A protein surface that mixes charged side chains with aromatic and aliphatic ones poses a double problem. A binder has to cover the greasy groups closely, yet any charge it takes out of water needs a new partner. Here the surface belonged to a bacterial NadR/Ttd14 AAA domain-containing protein, and the binder was a 116-residue nanobody.

Target sequence: MRQHRRFLITGCSGGGKSTLTQALARAGYATVPEPGRRIVKEERAGSGRALPWVDPEGFARRALEMATRDLEGAGAVDTFFDRGTLDAHVALHHLTGAPVPGEWPYSQPVFCVPPWREIFVNDAERMHDFGVAEAEYRRILTALGASEVQYHIVPKLSVEERLAFVLERI

Starting nanobody: EVQLVESGGGLVQAGGSLGLSCSASGLISSSAPRGWYRQAPGKQREFVARITGRGITEYADTVKGRFTISRDNAKNTVYLQMNSLKPEDTAVYYCSSGFWEFWEYWGQGTLVTVSS

The effect of each mutation was inferred from modelled complexes, so structures and outcomes alike were computed, not measured. Each mutant was built from the best sequence so far, called the working design, and compared with it. Numbering runs sequentially along each chain and follows no antibody scheme.

## Mutant 1: F99->L + E101->N

The CDR3 mutations F99->L + E101->N in the binder were predicted to weaken binding. They removed an aromatic ring and a negative charge, but neither the starting nanobody nor the mutant could be placed reliably on the target, so contacts could not explain the loss. The starting sequence remained the working design.

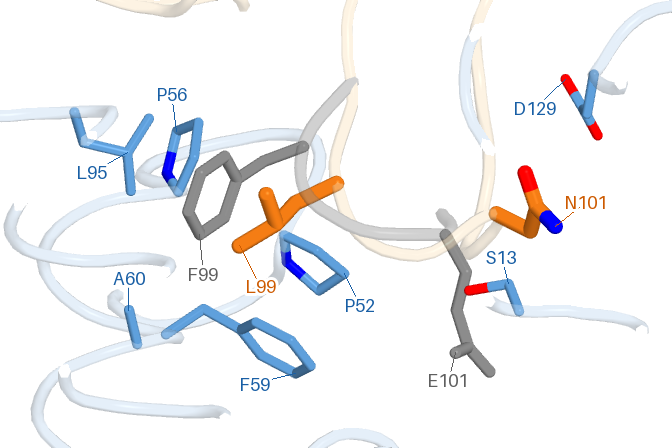
F99->L + E101->N near target S13, P52, F59 and L95, with old side chains gray, new ones orange and target residues blue. Each close-up shows one of several predicted models, with close polar atoms joined by dashes; a bond that most other predictions lack is treated as absent in the text.

## Mutant 2: F99->I + Y105->V

With F99->I + Y105->V introduced, predicted affinity rose. Two CDR3 aromatics became smaller, branched residues, and a well-defined complex emerged. Binder I99 lay against target P52 and F59, while binder V105 rested on target W53. Both pairings matched hydrocarbon with hydrocarbon, though neither mutation could be credited alone. This mutant became the working design.

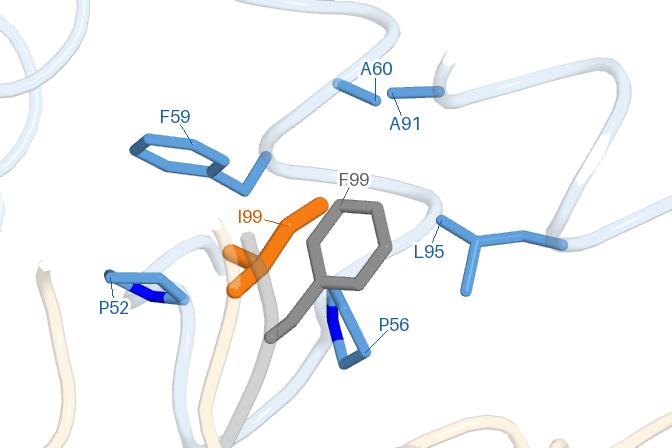
F99->I among target P52, P56, F59 and L95.

## Mutant 3: W103->N

The sequence containing W103->N was predicted to bind more loosely and was set aside. In CDR3, W103 had covered target H128 and V132. A small, polar asparagine probably could not replace that broad ring surface, and the binder's placement became uncertain.

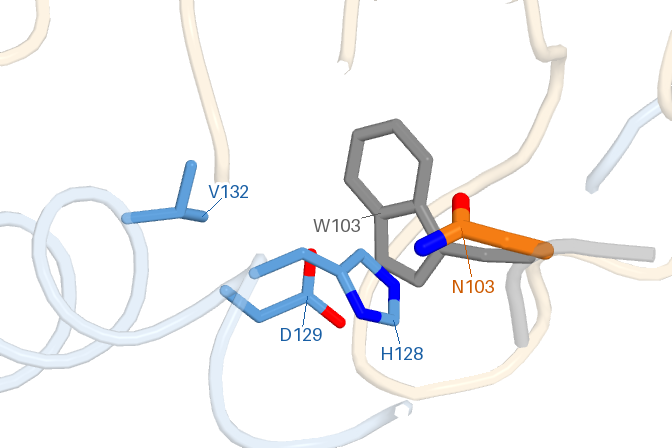
W103->N beside target H128, D129 and V132.

## Mutant 4: A32->E

With A32->E, affinity was expected to decrease sharply. The CDR1 alanine had sat against target P56, whereas the mutant found no clear position. Glutamate may have been too long and too charged for a spot beside a nonpolar proline ring. Alanine stayed.

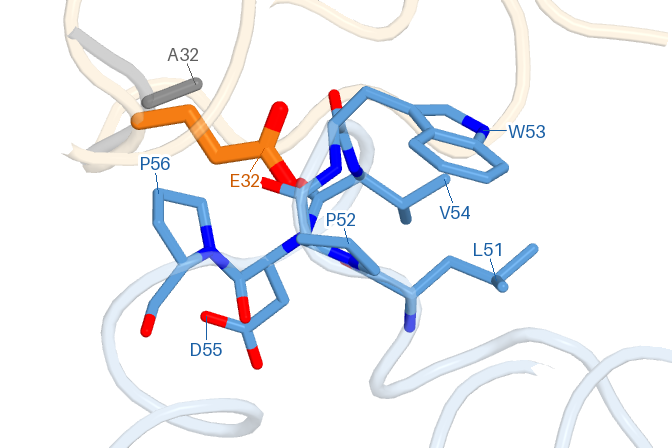
A32->E laid onto the earlier design's pose, near target V54, D55 and P56.

## Mutant 5: L27->F + P33->I

Evaluating L27->F + P33->I suggested much poorer predicted binding. In CDR1, L27 had only grazed target V54, while P33 had met target P56 and L95. Added bulk or the loss of proline's rigidity could have disturbed the loop, but the mutant gave no dependable structure and did not separate the two effects. The pair was dropped.

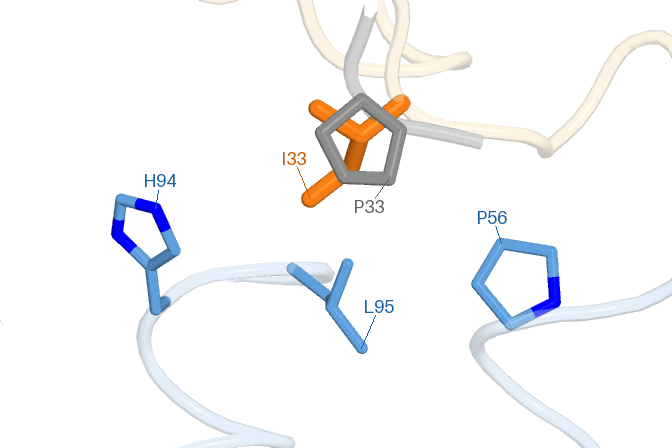
P33->I beside target P56, H94 and L95.

## Mutant 6: G98->W

The CDR3 mutation G98->W was predicted to weaken binding greatly and was rejected. G98 had made only glancing contact with target P52, yet tryptophan left the complex ill defined. Glycine fits tight spaces and allows unusual backbone angles, and either property may have mattered here.

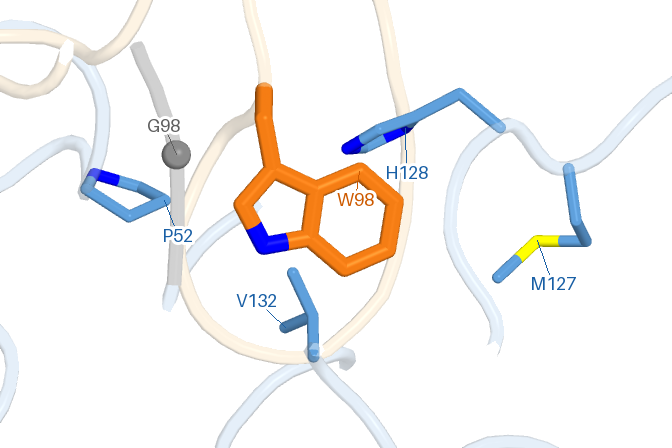
G98->W with target P52, M127, H128 and V132.

## Mutant 7: W100->F + E101->D

Once W100->F + E101->D was introduced, computed affinity fell steeply. In CDR3, W100 had lain against target F59, A63, R83 and D87, its backbone hydrogen-bonding to target S13. Binder E101 had also hydrogen-bonded to S13 and formed salt bridges with target R37 and R83, despite the like charge of target E34 nearby.

Both mutations kept the chemical class but reduced the reach, which may be why no reliable complex remained. Their shares of the loss were unknown, and neither was kept.

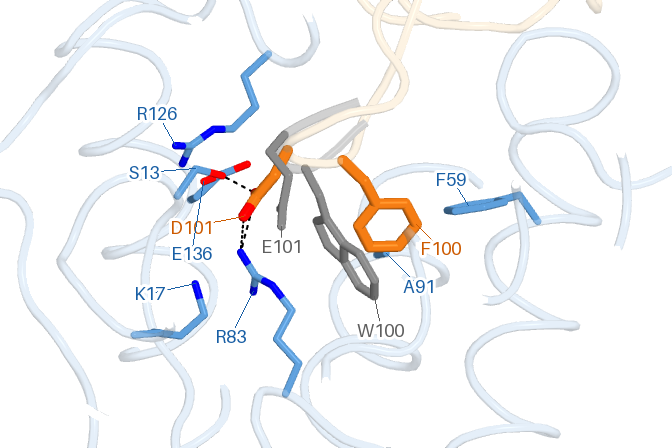
W100->F + E101->D with target S13, F59, R83 and A91.

## Mutant 8: G98->L

The sequence containing G98->L bound far more loosely in the prediction. Glycine's light touch on target P52 again gave way to an uncertain placement. Since leucine and tryptophan both fared badly, this CDR3 position probably needed glycine's small size or flexibility, and G98 stayed.

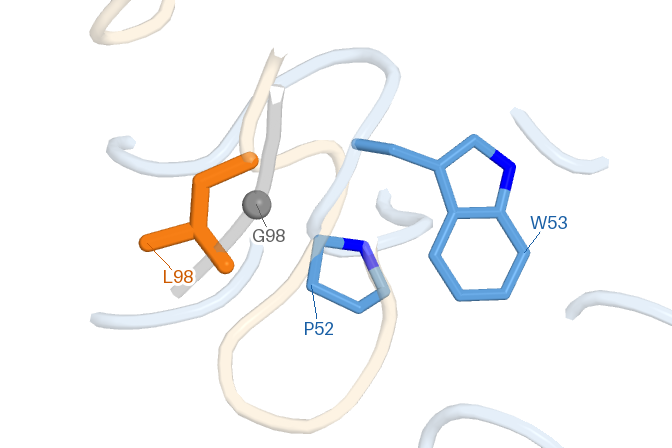
G98->L laid onto the earlier design's pose, beside target P52 and W53.

## Mutant 9: R54->K + V105->S

For R54->K + V105->S, affinity was expected to decrease. R54 in CDR2 had leaned on target T96, and V105 in CDR3 on target W53. Lysine kept the charge but lacked arginine's flat guanidinium group, while serine offered less nonpolar surface than valine. Either could have unsettled the complex, and both were discarded.

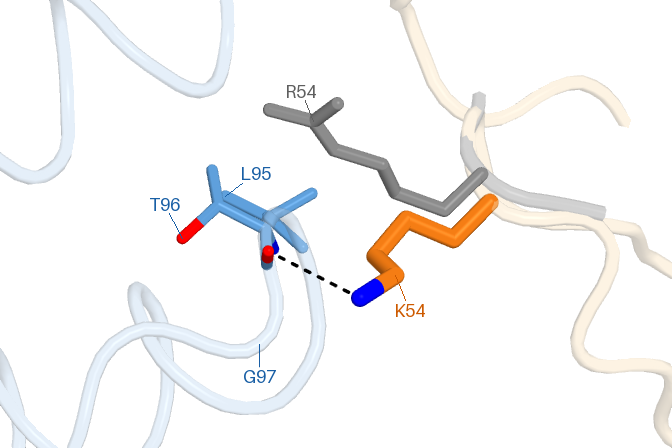
R54->K near target L95, T96 and G97.

## Mutant 10: A32->E + G98->L

Modelling A32->E + G98->L pointed to much poorer binding. The original small residues had sat by target P56 and P52, respectively, and their replacements yielded no trustworthy contacts. Each mutation had been unfavorable alone, and neither rescued the other. The working design stood.

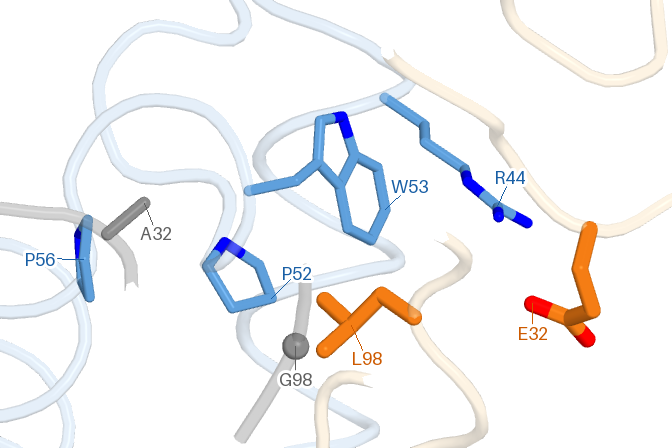
A32->E + G98->L with target R44, P52, W53 and P56.

## Mutant 11: R54->G + E104->G

The mutations R54->G + E104->G, in CDR2 and CDR3, were predicted to weaken binding. They removed the side chain touching target T96 and the one that had formed a salt bridge with target R44 while resting on target W53. Lost contacts or floppier loops could explain the poorly defined complex. Neither mutation was retained.

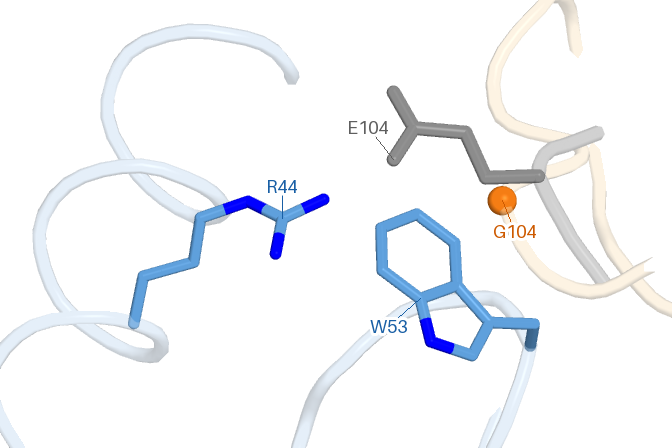
E104->G beside target R44 and W53.

## Mutant 12: E104->K

With E104->K introduced, modelled affinity fell. This single CDR3 mutation put a positive charge where glutamate had paired with target R44 and touched target W53. Trading attraction for repulsion was a plausible cause, although the lysine could not be located with confidence. Glutamate stayed.

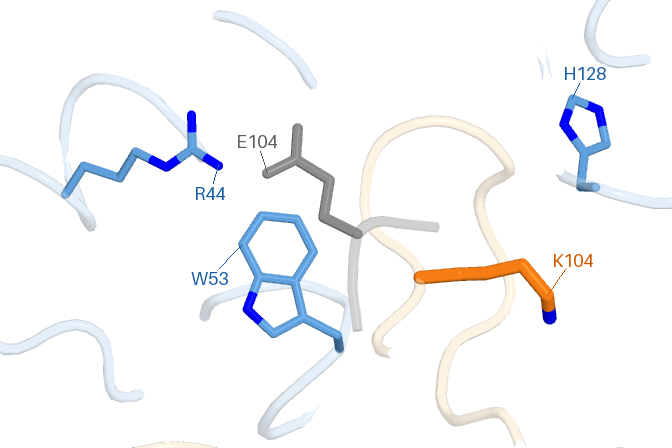
E104->K laid onto the earlier design's pose, near target R44, W53 and H128.

## Mutant 13: E58->N + E104->L

The sequence containing E58->N + E104->L was computed to bind more loosely and was dropped. E58 in CDR2 had formed a salt bridge with target R139, as E104 in CDR3 had with target R44. Leucine might have suited target W53, but both charge pairs were forfeited and the mutant had no settled position.

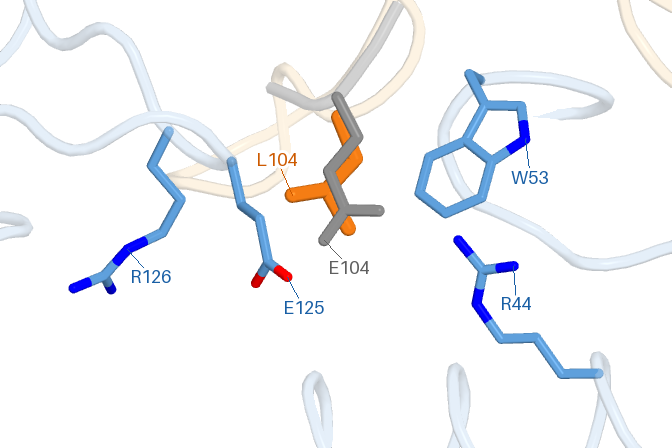
E104->L with target R44, W53, E125 and R126.

## Mutant 14: S29->A + P33->I

With S29->A + P33->I in CDR1, affinity was expected to increase. Binder A29 kept the backbone-to-backbone hydrogen bond with target V54 but lost serine's contact with target D55. Binder I33 still met target L95, though no longer P56.

The interface also shifted elsewhere. Binder F47 and R50 gained contact with target V132, and binder R54 hydrogen-bonded to the backbone of target H93. In exchange, binder R50 lost its hydrogen bond to target H94, and binder W100 lost its backbone bond to target S13 and its contact with target A63.

The gain may therefore have come from a resettling of the whole binder, with neither mutation isolated as the cause. Isoleucine's acceptance here cast some suspicion on L27->F in mutant 5. This sequence became the working design.

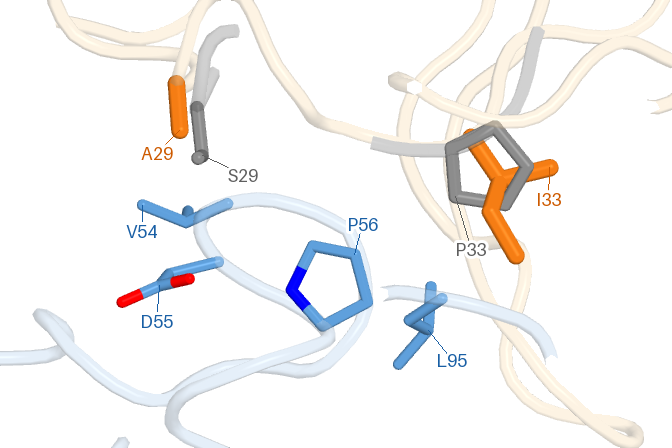
S29->A + P33->I beside target V54, D55, P56 and L95.

## Mutant 15: S97->A + E104->K

Modelling S97->A + E104->K suggested far poorer binding. Both CDR3 residues had touched target W53, and S97 had also hydrogen-bonded to its backbone. Losing that hydroxyl may have compounded the charge reversal opposite target R44. No convincing complex formed, and the pair was rejected.

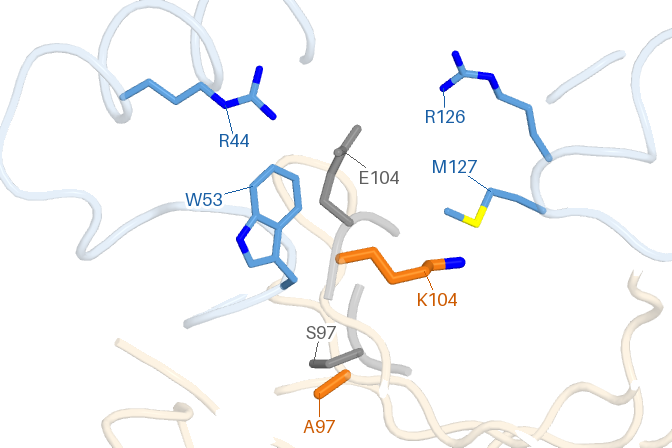
S97->A + E104->K laid onto the earlier design's pose, near target R44 and W53.

## Mutant 16: L27->F + I99->D

The mutations L27->F + I99->D, in CDR1 and CDR3, were predicted to weaken binding severely. Binder L27 had merely brushed target V54, but I99 had nestled among target P52, P56, F59 and L95. Burying aspartate in such a nonpolar pocket would probably be costly, although L27->F may also have contributed. The mutant lacked a reliable placement and was discarded.

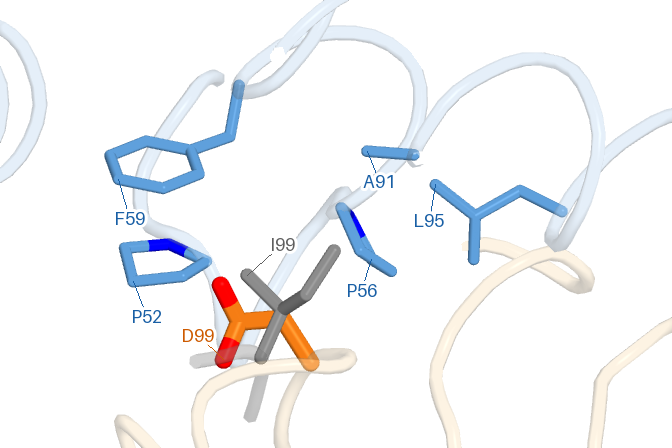
I99->D among target P52, P56, F59, A91 and L95.

## Mutant 17: I99->F

With I99->F introduced, predicted affinity rose greatly. The CDR3 phenylalanine kept isoleucine's contacts with target P52, P56, F59 and L95 and also reached target A91, probably filling the pocket more completely. It joined the working design.

This mutation restored the starting residue, which hinted that Y105->V had driven the gain in mutant 2, though CDR1 had changed in between. A mutation accepted as half of a pair can be worth retesting alone.

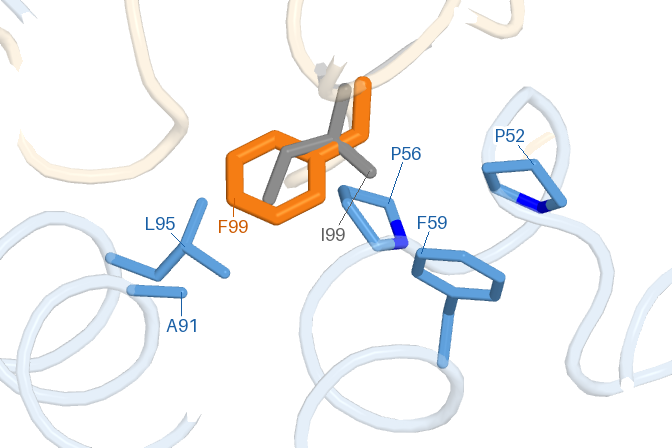
I99->F among target P52, P56, F59, A91 and L95.

## Mutant 18: I28->L + I56->N

The sequence containing I28->L + I56->N was predicted to bind more loosely and was not kept. In CDR1, leucine skimmed target W53 and V54 just as isoleucine had. In CDR2, I56 had pressed against target H94, which asparagine hardly reached. That lost packing was the likelier cause, though it was not tested separately.

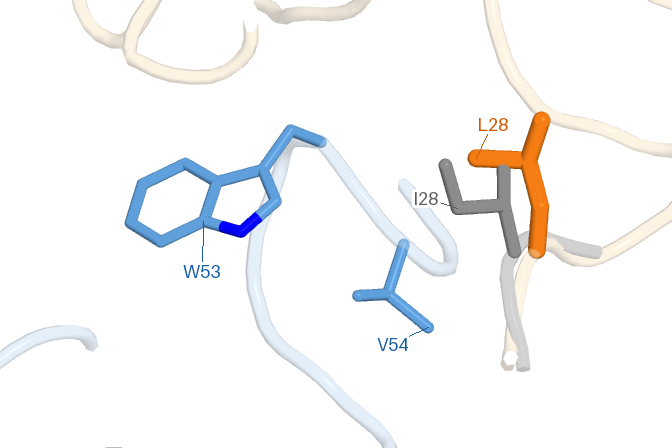
I28->L beside target W53 and V54.

## The resulting design

The best design overall was mutant 17, which differed from the start by S29->A + P33->I + Y105->V. It had a confidently modelled interface and far better predicted binding than the starting nanobody.

Final sequence: EVQLVESGGGLVQAGGSLGLSCSASGLIASSAIRGWYRQAPGKQREFVARITGRGITEYADTVKGRFTISRDNAKNTVYLQMNSLKPEDTAVYYCSSGFWEFWEVWGQGTLVTVSS

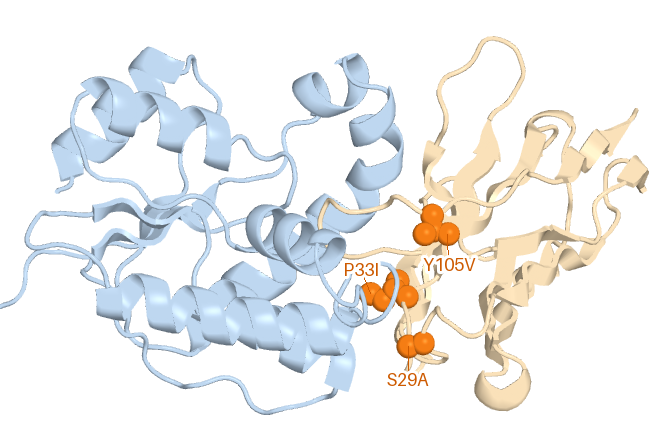
The whole final complex, with the target pale blue, the binder pale orange and the side chains that differ from the start as orange spheres.

The predictions favored an interface built around an aromatic CDR3. Binder F99 filled the nonpolar pocket around target P52, F59 and L95, W100 lay against target F59, A63, R83 and D87, and F102 covered a patch including target V40 and W53. Binder S97, E104 and the compact, nonpolar V105 also gathered around target W53.

Glutamates suited the target's arginines, with binder E58, E101 and E104 pairing with target R139, R83 and R44, respectively. In CDR1, A29 held the backbone of target V54 and again touched D55, while nonpolar I33 met target L95. In CDR2, I56 covered target H94, and R54 hydrogen-bonded to the backbone of target H93 and H94.

Single mutations argued against bulk at binder position 98, glutamate at 32, a small polar residue at 103 and a positive charge at 104. Less directly, paired mutations argued against phenylalanine at 27, charge at 99, shorter side chains at 100 and 101, and polar residues at 56 and 105. Overall, the predictions favored large rings on the target's nonpolar patches, long acidic side chains facing its arginines, and small residues at binder positions 32 and 98.